# Edits to a minibinder against an HTH hxlR-type domain-containing protein

The target is an HTH hxlR-type domain-containing protein from Actinomycetes.

Target sequence: MTTPQRSQPAHRSESQQQTEPIPALTRAFGLLGKRWTGLIIAALARSPAGFAQVRERVPGISDSMLSDRLGELTALDLVNRTVQPGLPTRTLYALTSHGNAFLIPLAALMVWAEEHLPASNSPTSAVPWGGHHANPEETR

Starting binder sequence: ELERRLEAAKRSPDAKRRLVVYMIEESQRRVGRDVRTARAIVITVTALDAGDDAAADEALSEFERLLQ

A model of the two together, with the target as the first chain:
């Protein structure tokens, strides 16, 4: 009686109306919705890699974009950044246990796309790959 | 058998699709949610897309071993 009806279920109305309708999916797309994130994780699935190796495995990504995405993935503890001793020193990026766990949904997503989404670039045999106007969409 | 599927997948988008669908279905059926087989599937897809035959061969061999 002392708590008005609207204030007493506030956690239901507030969290559902204020945050988002599907919180887990929203968080997942906050990660995956950024271009390159899934590709970088896939590139690291094969083996730990230095910055230049990751760039080679993700053709078309700029250095600034790669640096930003690796920093974000490291802050989320999906990627671990280690400095290897040497002259010069080298940075090595690897998937953490959390990053590796993401490979389960990533594999499913890639297979789903293979099965249900047409390859957007396969019929463009007359269009030269790698032209100025084709970067990076033609690289995809 | 998987080796034959992989060789076809290196040359044909349809064969690639069939291989990777087979891989995820077998992984789910035999081991369920398994990070190691999922990794092998991710590597197989990315290696085939990159034309990296050695990486694809290695990933498929590991996938087959994990199903033993």
């Amino acid at each position: 009686m002392t708590t008005p009806q609207r204030s007493q279920p506030a956690h239901r109305s507030e969290s559902q109306q204020q945050t988002e309708p599907i919180p887990a999916l929203t968080r997942a797309f906050g990660l995956l919705g950024k271009r390159w994130t899934g590709l970088i994780i896939a590139a690291l699935a094969r083996s730990p890699a230095g910055f230049a190796q990751v760039r080679e495995r993700v053709p078309g990504i700029s250095d600034s974009m790669l640096s930003d995405r690796l920093g974000e993935l490291t802050a989320l503890d999906l990627v671990n950044r280690t400095v290897q001793p040497g002259l010069p020193t080298r940075t090595l990026y690897a998937l953490t246990s959390h990053g590796n766990a993401f490979l389960i949904p990533l594999a499913a997503l890639m297979v789903w796309a293979e099965e249900h989404l047409p390859a957007s670039n396969s019929p463009t045999s007359a269009v030269p790959w790698g032209g100025h106007h084709a970067n990076p969409e033609e690289t995809r | 058998e998987l080796e034959r599927r992989l060789e076809a997948a290196k040359r044909s988008p349809d064969a690639k699709r069939r291989l990777v669908v087979y891989m995820i279905e077998e992984s789910q059926r035999r081991v369920g949610r398994d990070v190691r087989t999922a990794r092998a599937i991710v590597i197989t897809v990315t290696a085939l897309d990159a034309g990296d035959d050695a990486a694809a061969d290695e990933a498929l061999s590991e996938f087959e071993r994990l199903l033993q």

All structures and binding outcomes here are computed predictions, and none has been tested by experiment.

## Ile43Phe

Each design is compared with the template, the best binder so far, which at first is the starting sequence. Here phenylalanine replaces Ile43, a residue in the binder's third helix that rests against target Ala45 and Arg46.

By the model, this design is far less likely to bind. It has no reliable placement on the target, so its contacts cannot be read. One possibility is that the rigid ring needs more room than this spot allows.

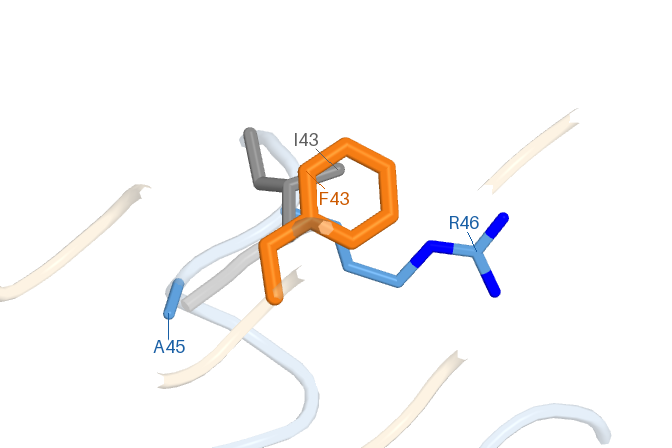
Ile43Phe beside target Ala45 and Arg46, with the old side chain in gray, the new one in orange and target residues in blue. The close-ups each come from a single predicted structure, whose polar contacts are dashed; the text counts only contacts that most of the models share.

## Val45Tyr

Binder Val45, also in helix 3, touches target Met110. The edit puts a tyrosine in its place.

The model rates the design more likely to bind, and it becomes the template. Tyr45 keeps the Met110 contact and reaches target Glu114, forming a hydrogen bond, while binder Ile24 gains target Ala107. In exchange, binder Lys16 loses its salt bridge to Glu114, Val20 parts from the same glutamate, and Arg17 parts from target Glu115. Fuller coverage around Met110 may outweigh these losses.

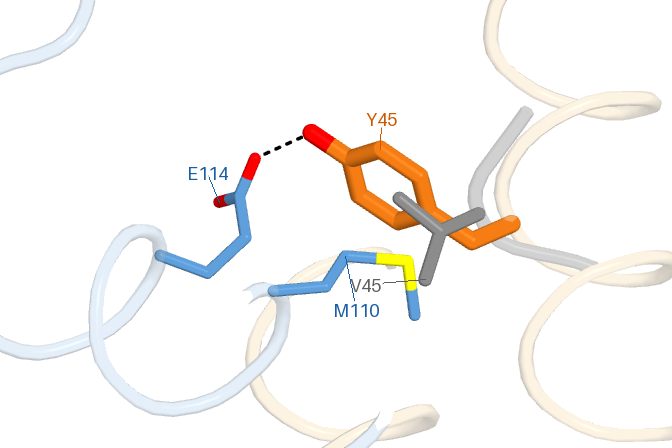
Val45Tyr with target Met110 and Glu114.

## Arg33Gly

Arg33 lies in the binder loop between helices 2 and 3, where it only grazes target Ile104. Changing it to glycine removes the side chain.

Predicted binding becomes less likely, so arginine stays. Gly33 has similarly faint contact with Ile104, which leaves the drop unexplained. Glycine allows many backbone conformations and may make the loop too flexible.

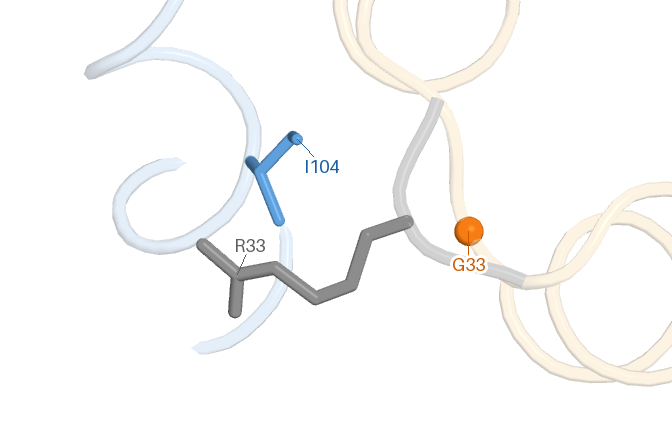
Arg33Gly next to target Ile104.

## Ile24Tyr and Asp34Phe

Two aromatic residues enter the binder together. Tyrosine replaces Ile24 of helix 2, which lies against target Ala107, Ala108 and Val111, and phenylalanine replaces loop residue Asp34, which brushes target Ile104.

The pair leaves the design much less likely to bind in the model, and neither edit is kept. No dependable complex emerges. Tyrosine could crowd the target helix, but the loop edit could equally be responsible.

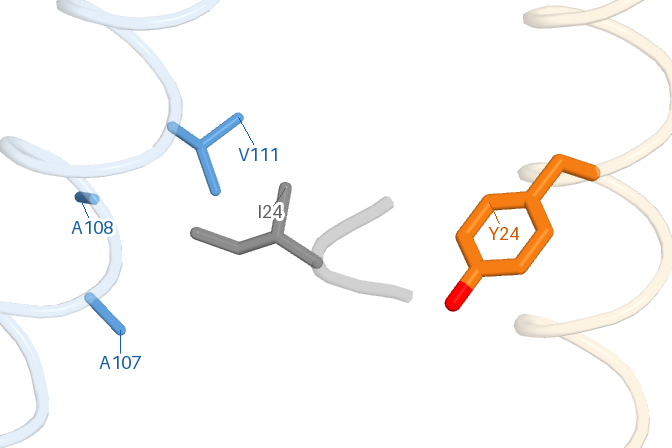
Ile24Tyr, laid onto the template's pose, with target Ala107, Ala108 and Val111.

## Ile24Asn and Arg33Asn

Asparagine now replaces both binder Ile24, with its contacts to target Ala107, Ala108 and Val111, and binder Arg33, at the fringe of target Ile104.

This design is more likely to bind, according to the model, and both edits pass into the template. Asn24 retains only Val111, whereas Asn33 settles against Ile104. Asparagine often suits turns, so a better-seated loop may compensate for reduced packing at position 24. Neither edit is tested alone, however, so neither can take the credit.

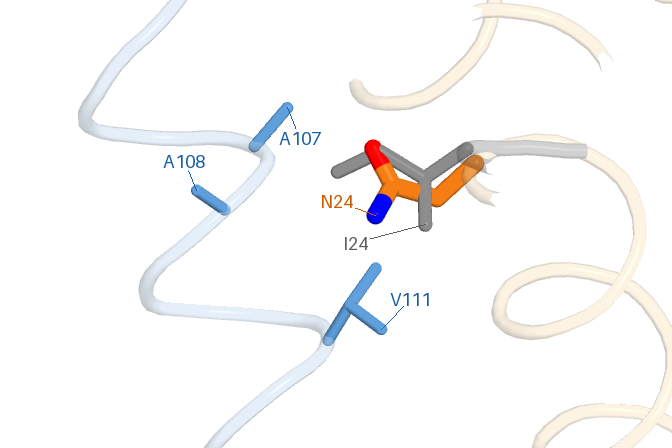
Ile24Asn with target Ala107, Ala108 and Val111.

## Val42Ala

In the middle of helix 3, binder Val42 meets target Ala42 and Ala107. The edit trims this valine to alanine.

The modelled chance of binding falls sharply, and valine is retained. The binder can no longer be placed with confidence. Because the target's alanines are so short, the binder probably has to supply the nonpolar bulk that fills the space between the chains.

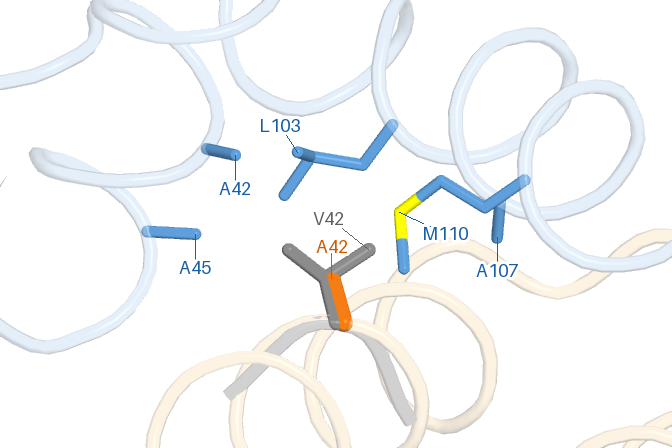
Binder Val42Ala among target Ala42, Ala45, Leu103, Ala107 and Met110.

## Asn33Leu

Binder Asn33, the loop residue resting on target Ile104, is changed to leucine, which is similar in size but nonpolar.

The model finds this design less likely to bind than the template, which keeps asparagine. Leu33 still lies against Ile104, so the contacts offer no explanation. Together with the glycine result, this suggests that loop shape may matter more here than hydrophobicity.

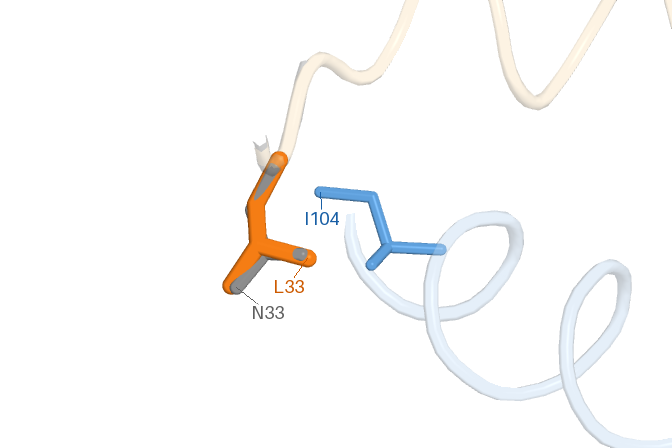
Asn33Leu beside target Ile104.

## Val21His and Asp52Glu

Histidine replaces binder Val21, which touches target Val111 and Glu115 from helix 2. Glutamate replaces binder Asp52, a loop residue that forms a salt bridge with target Arg46.

By the model, binding is about as likely as before, and the template stands. His21 keeps Glu115 but loses Val111, and Glu52 preserves the salt bridge. Both positions seem to have some latitude, although opposing effects could be cancelling.

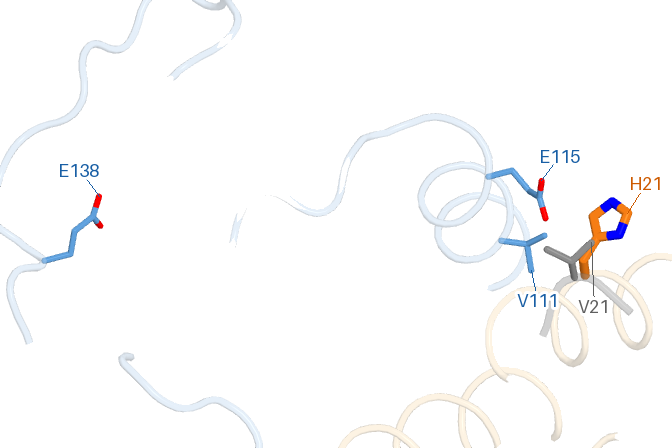
Val21His with target Val111, Glu115 and Glu138.

## Val42Met and Tyr45Trp

Two residues of binder helix 3 grow larger. Val42, against target Ala42 and Ala107, becomes methionine. Tyr45, which touches target Met110 and hydrogen bonds to Glu114, becomes tryptophan.

The combination is predicted to be less likely to bind and is set aside. Met42 adds contacts with target Leu106 and Met110. Trp45 touches both of tyrosine's partners without the hydrogen bond, and binder Val20 loses target Val111. The added bulk may push helix 2 away, though the two edits cannot be separated.

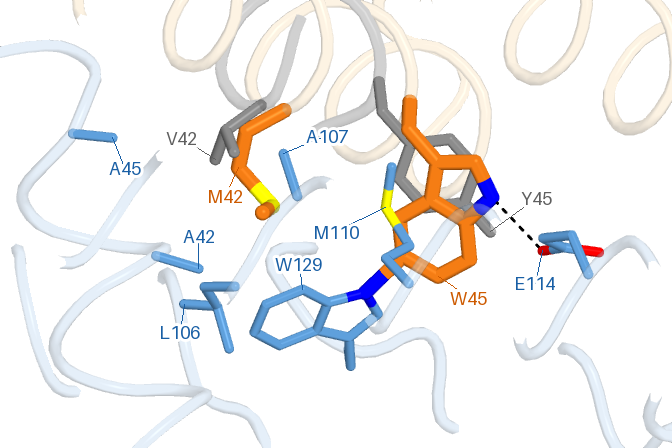
Binder Val42Met and Tyr45Trp with target Ala42, Ala45, Leu106, Ala107, Met110, Glu114 and Trp129.

## Ala38Ile and Tyr45Glu

Binder Ala38, in helix 3 against target Leu103 and Ile104, becomes isoleucine. Binder Tyr45, the partner of target Met110 and Glu114, becomes glutamate.

Binding is far less likely in the prediction, so the template is unchanged. The model gives no trustworthy arrangement of the chains. Either edit could be the cause: isoleucine may overfill a space suited to alanine, and glutamate would bring a negative charge close to Glu114.

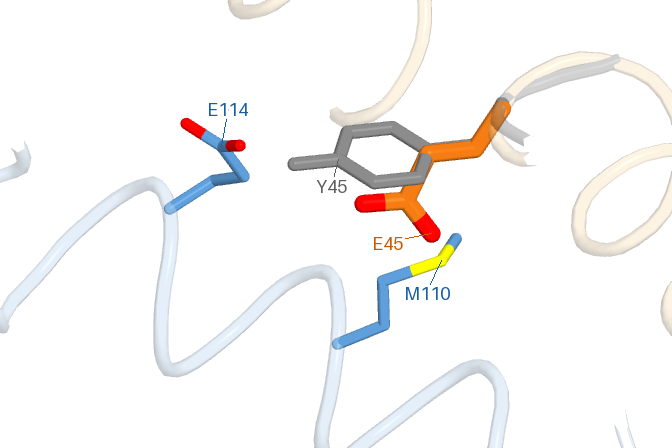
Tyr45Glu, laid onto the template's pose, with target Met110 and Glu114.

## Val20Arg

Val20 in binder helix 2 sits against target Val111. The edit substitutes a long, positively charged arginine.

The model judges the design much less likely to bind, and valine remains. No convincing bound structure is found. Although target Glu114 is a potential charge partner nearby, the position may be too confined for so long a side chain.

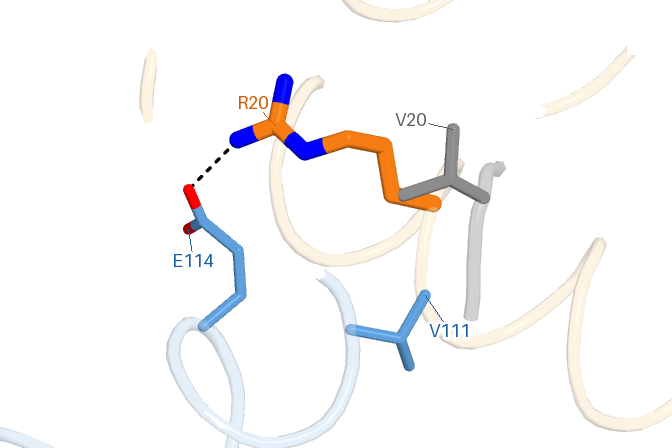
Val20Arg near target Val111 and Glu114.

## Asp34Tyr and Tyr45Met

In the binder loop, Asp34, which skims target Ile104, becomes tyrosine. In helix 3, methionine replaces Tyr45, which contacts target Met110 and Glu114.

With these edits the predicted likelihood of binding drops steeply, and neither is carried forward. The binder's position is too uncertain to assign contacts. Both designs with an aromatic residue at position 34 fare badly, hinting that aspartate supports the loop or the start of helix 3, but each includes a second edit.

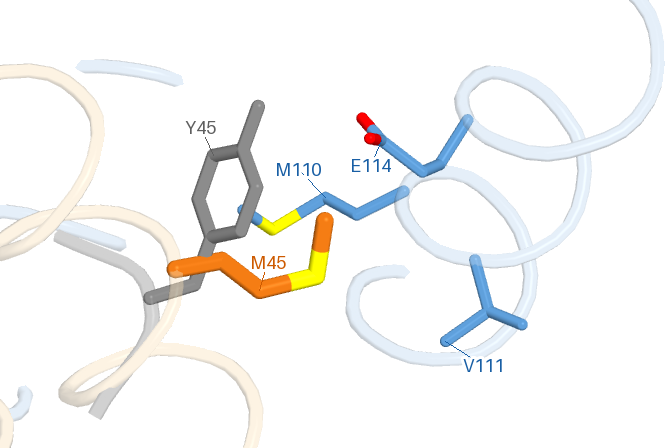
Tyr45Met with target Met110, Val111 and Glu114.

## Arg39Glu

From helix 3, binder Arg39 hydrogen bonds to the backbone of target Ala45 and Arg46 and lies against Ala45 and Leu103. Glutamate reverses its charge.

The result is far less likely to bind, by the model, and arginine is kept. Glu39 touches only Leu103. Arginine can donate hydrogen bonds to backbone carbonyls, whereas the shorter, negatively charged glutamate cannot, which probably accounts for part of the loss.

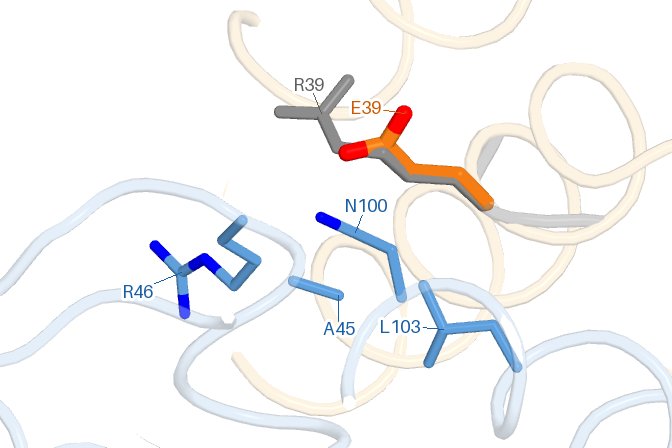
Arg39Glu with target Ala45, Arg46, Asn100 and Leu103.

## Ile43Asp

Binder Ile43, in contact with target Ala45 and Arg46, is changed to a small, acidic aspartate.

In the model this makes binding much less likely, so isoleucine stays. Asp43 touches Arg46 and hydrogen bonds to its backbone, but loses Ala45. Binder Arg39 also gives up its backbone hydrogen bonds and bonds to target Asn100 instead. Given the phenylalanine result too, position 43 appears to need a nonpolar side chain of moderate size.

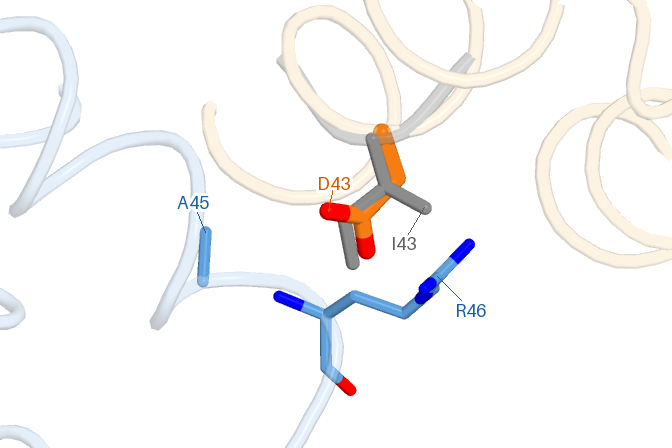
Ile43Asp beside target Ala45 and Arg46.

## Arg29Lys

Arg29, in binder helix 2, has no lasting contact with the target. Its replacement, lysine, is also positively charged.

The model sees essentially no change in the likelihood of binding, and the template keeps arginine. Lys29 likewise finds no steady partner, as might be expected for a conservative edit outside the main interface.

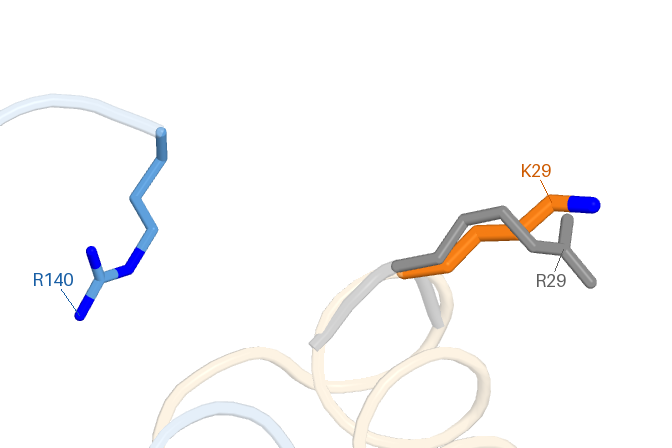
Arg29Lys with target Arg140.

## Val20Trp

Tryptophan, the largest residue, takes the place of binder Val20 opposite target Val111.

This design is far less likely to bind, the model predicts, and it is not adopted. Trp20 keeps Val111 and adds target Glu114, so the contacts alone do not account for the decline. As with arginine, excess size may keep helix 2 from seating well.

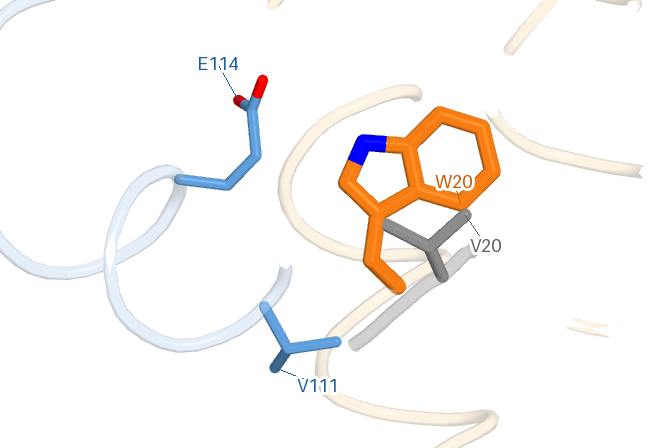
Val20Trp with target Val111 and Glu114.

## Asn24Ile and Val35Pro

Binder Asn24, which touches target Val111, returns to isoleucine. Proline replaces Val35, which sits at the start of binder helix 3 against target Asn100 and Ile104.

The model makes this design much less likely to bind, and both edits are dropped. It yields no credible docked structure. Isoleucine at position 24 is compatible with earlier templates, so suspicion falls on proline, which restricts the backbone and would alter the packing. That inference is not tested separately.

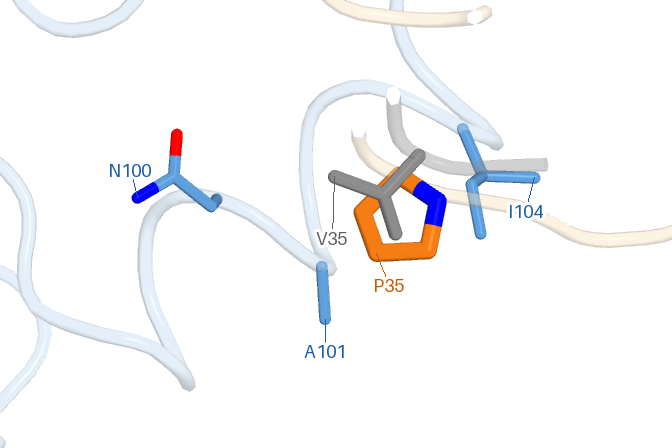
Val35Pro with target Asn100, Ala101 and Ile104.

## Tyr45Ile

Binder Tyr45 covers target Met110 and hydrogen bonds to Glu114. Isoleucine replaces it with a compact, purely nonpolar side chain.

By the model, the design is more likely to bind, and it becomes the template. Ile45 touches only Met110. On binder helix 2, Lys16 regains its salt bridge to target Glu114, Val20 again meets that glutamate, and Arg17 recovers target Glu115, although Val21 loses target Val111. Isoleucine plausibly offers more nonpolar surface than valine while leaving Glu114 more accessible than tyrosine does.

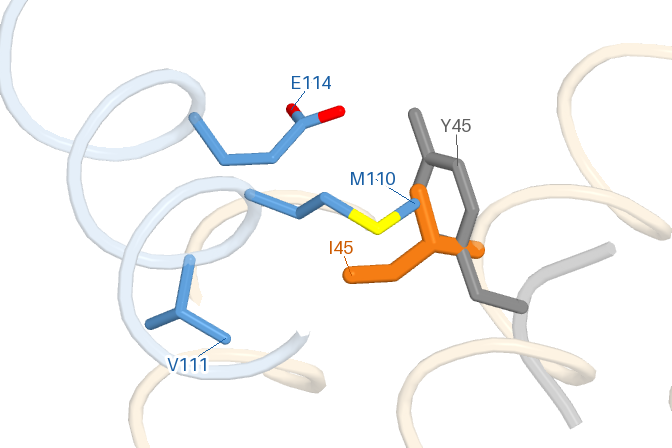
Tyr45Ile with target Met110, Val111 and Glu114.

## Val20Leu

Binder Val20 now contacts both target Val111 and Glu114. The edit lengthens it to leucine.

Binding becomes less likely in the model, and the template retains valine. Leu20 touches Glu114 but loses Val111. Arginine, tryptophan and leucine are all larger than valine and all fare worse, which points to a site with little spare room.

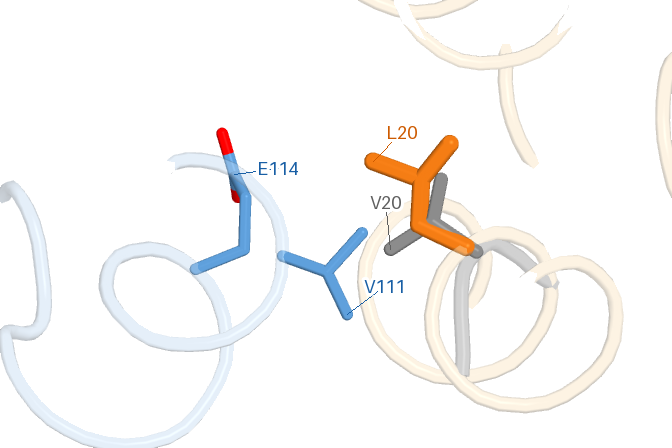
Val20Leu beside target Val111 and Glu114.

## The design with Ile24Asn, Arg33Asn and Val45Ile

The best design overall differs from the start by Ile24Asn, Arg33Asn and Val45Ile. The model rates it far more likely to bind than the starting sequence and predicts its interface with confidence.

Final binder sequence: ELERRLEAAKRSPDAKRRLVVYMNEESQRRVGNDVRTARAIVITITALDAGDDAAADEALSEFERLLQ

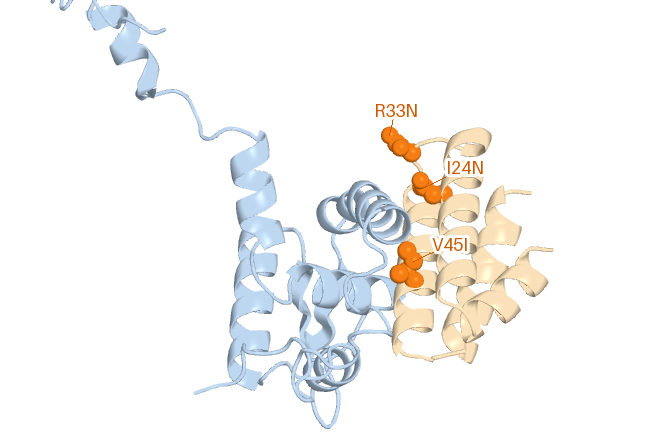
The whole final complex, with the target in pale blue, the binder in pale orange and the side chains that differ from the start as orange spheres.

## What the predictions favor against this target

The predictions favor a closely fitted nonpolar face on binder helix 3. Val35, Ala38, Ile41, Val42 and Ile45 follow the target helix from Asn100 to Met110, while Ile43 meets target Ala45 and Arg46. Medium-sized, branched side chains do best among those tried: valine at binder position 42 and isoleucine at 43 and 45.

Polar residues border this face. The model prefers arginine to glutamate at binder position 39, and either acidic residue at 52 can pair with target Arg46. On binder helix 2, it favors a compact valine at 20 against target Val111, with Lys16 free to reach target Glu114. Asparagine is the preferred loop residue at binder position 33, beside target Ile104, while the evidence for Asn24 comes only from paired edits.

The binder edits to avoid, by these predictions, are a larger residue at 20, alanine at 42, an acid at 39 or 43, phenylalanine at 43, and glycine or leucine at 33. Aromatics at 24 or 34, proline at 35, isoleucine at 38, methionine at 42, and tryptophan, glutamate or methionine at 45 are also suspect, though each appears only alongside another edit. Across the interface, a side chain that fits its space and preserves its neighbors' contacts tends to fare better in the model than one that simply touches more of the target.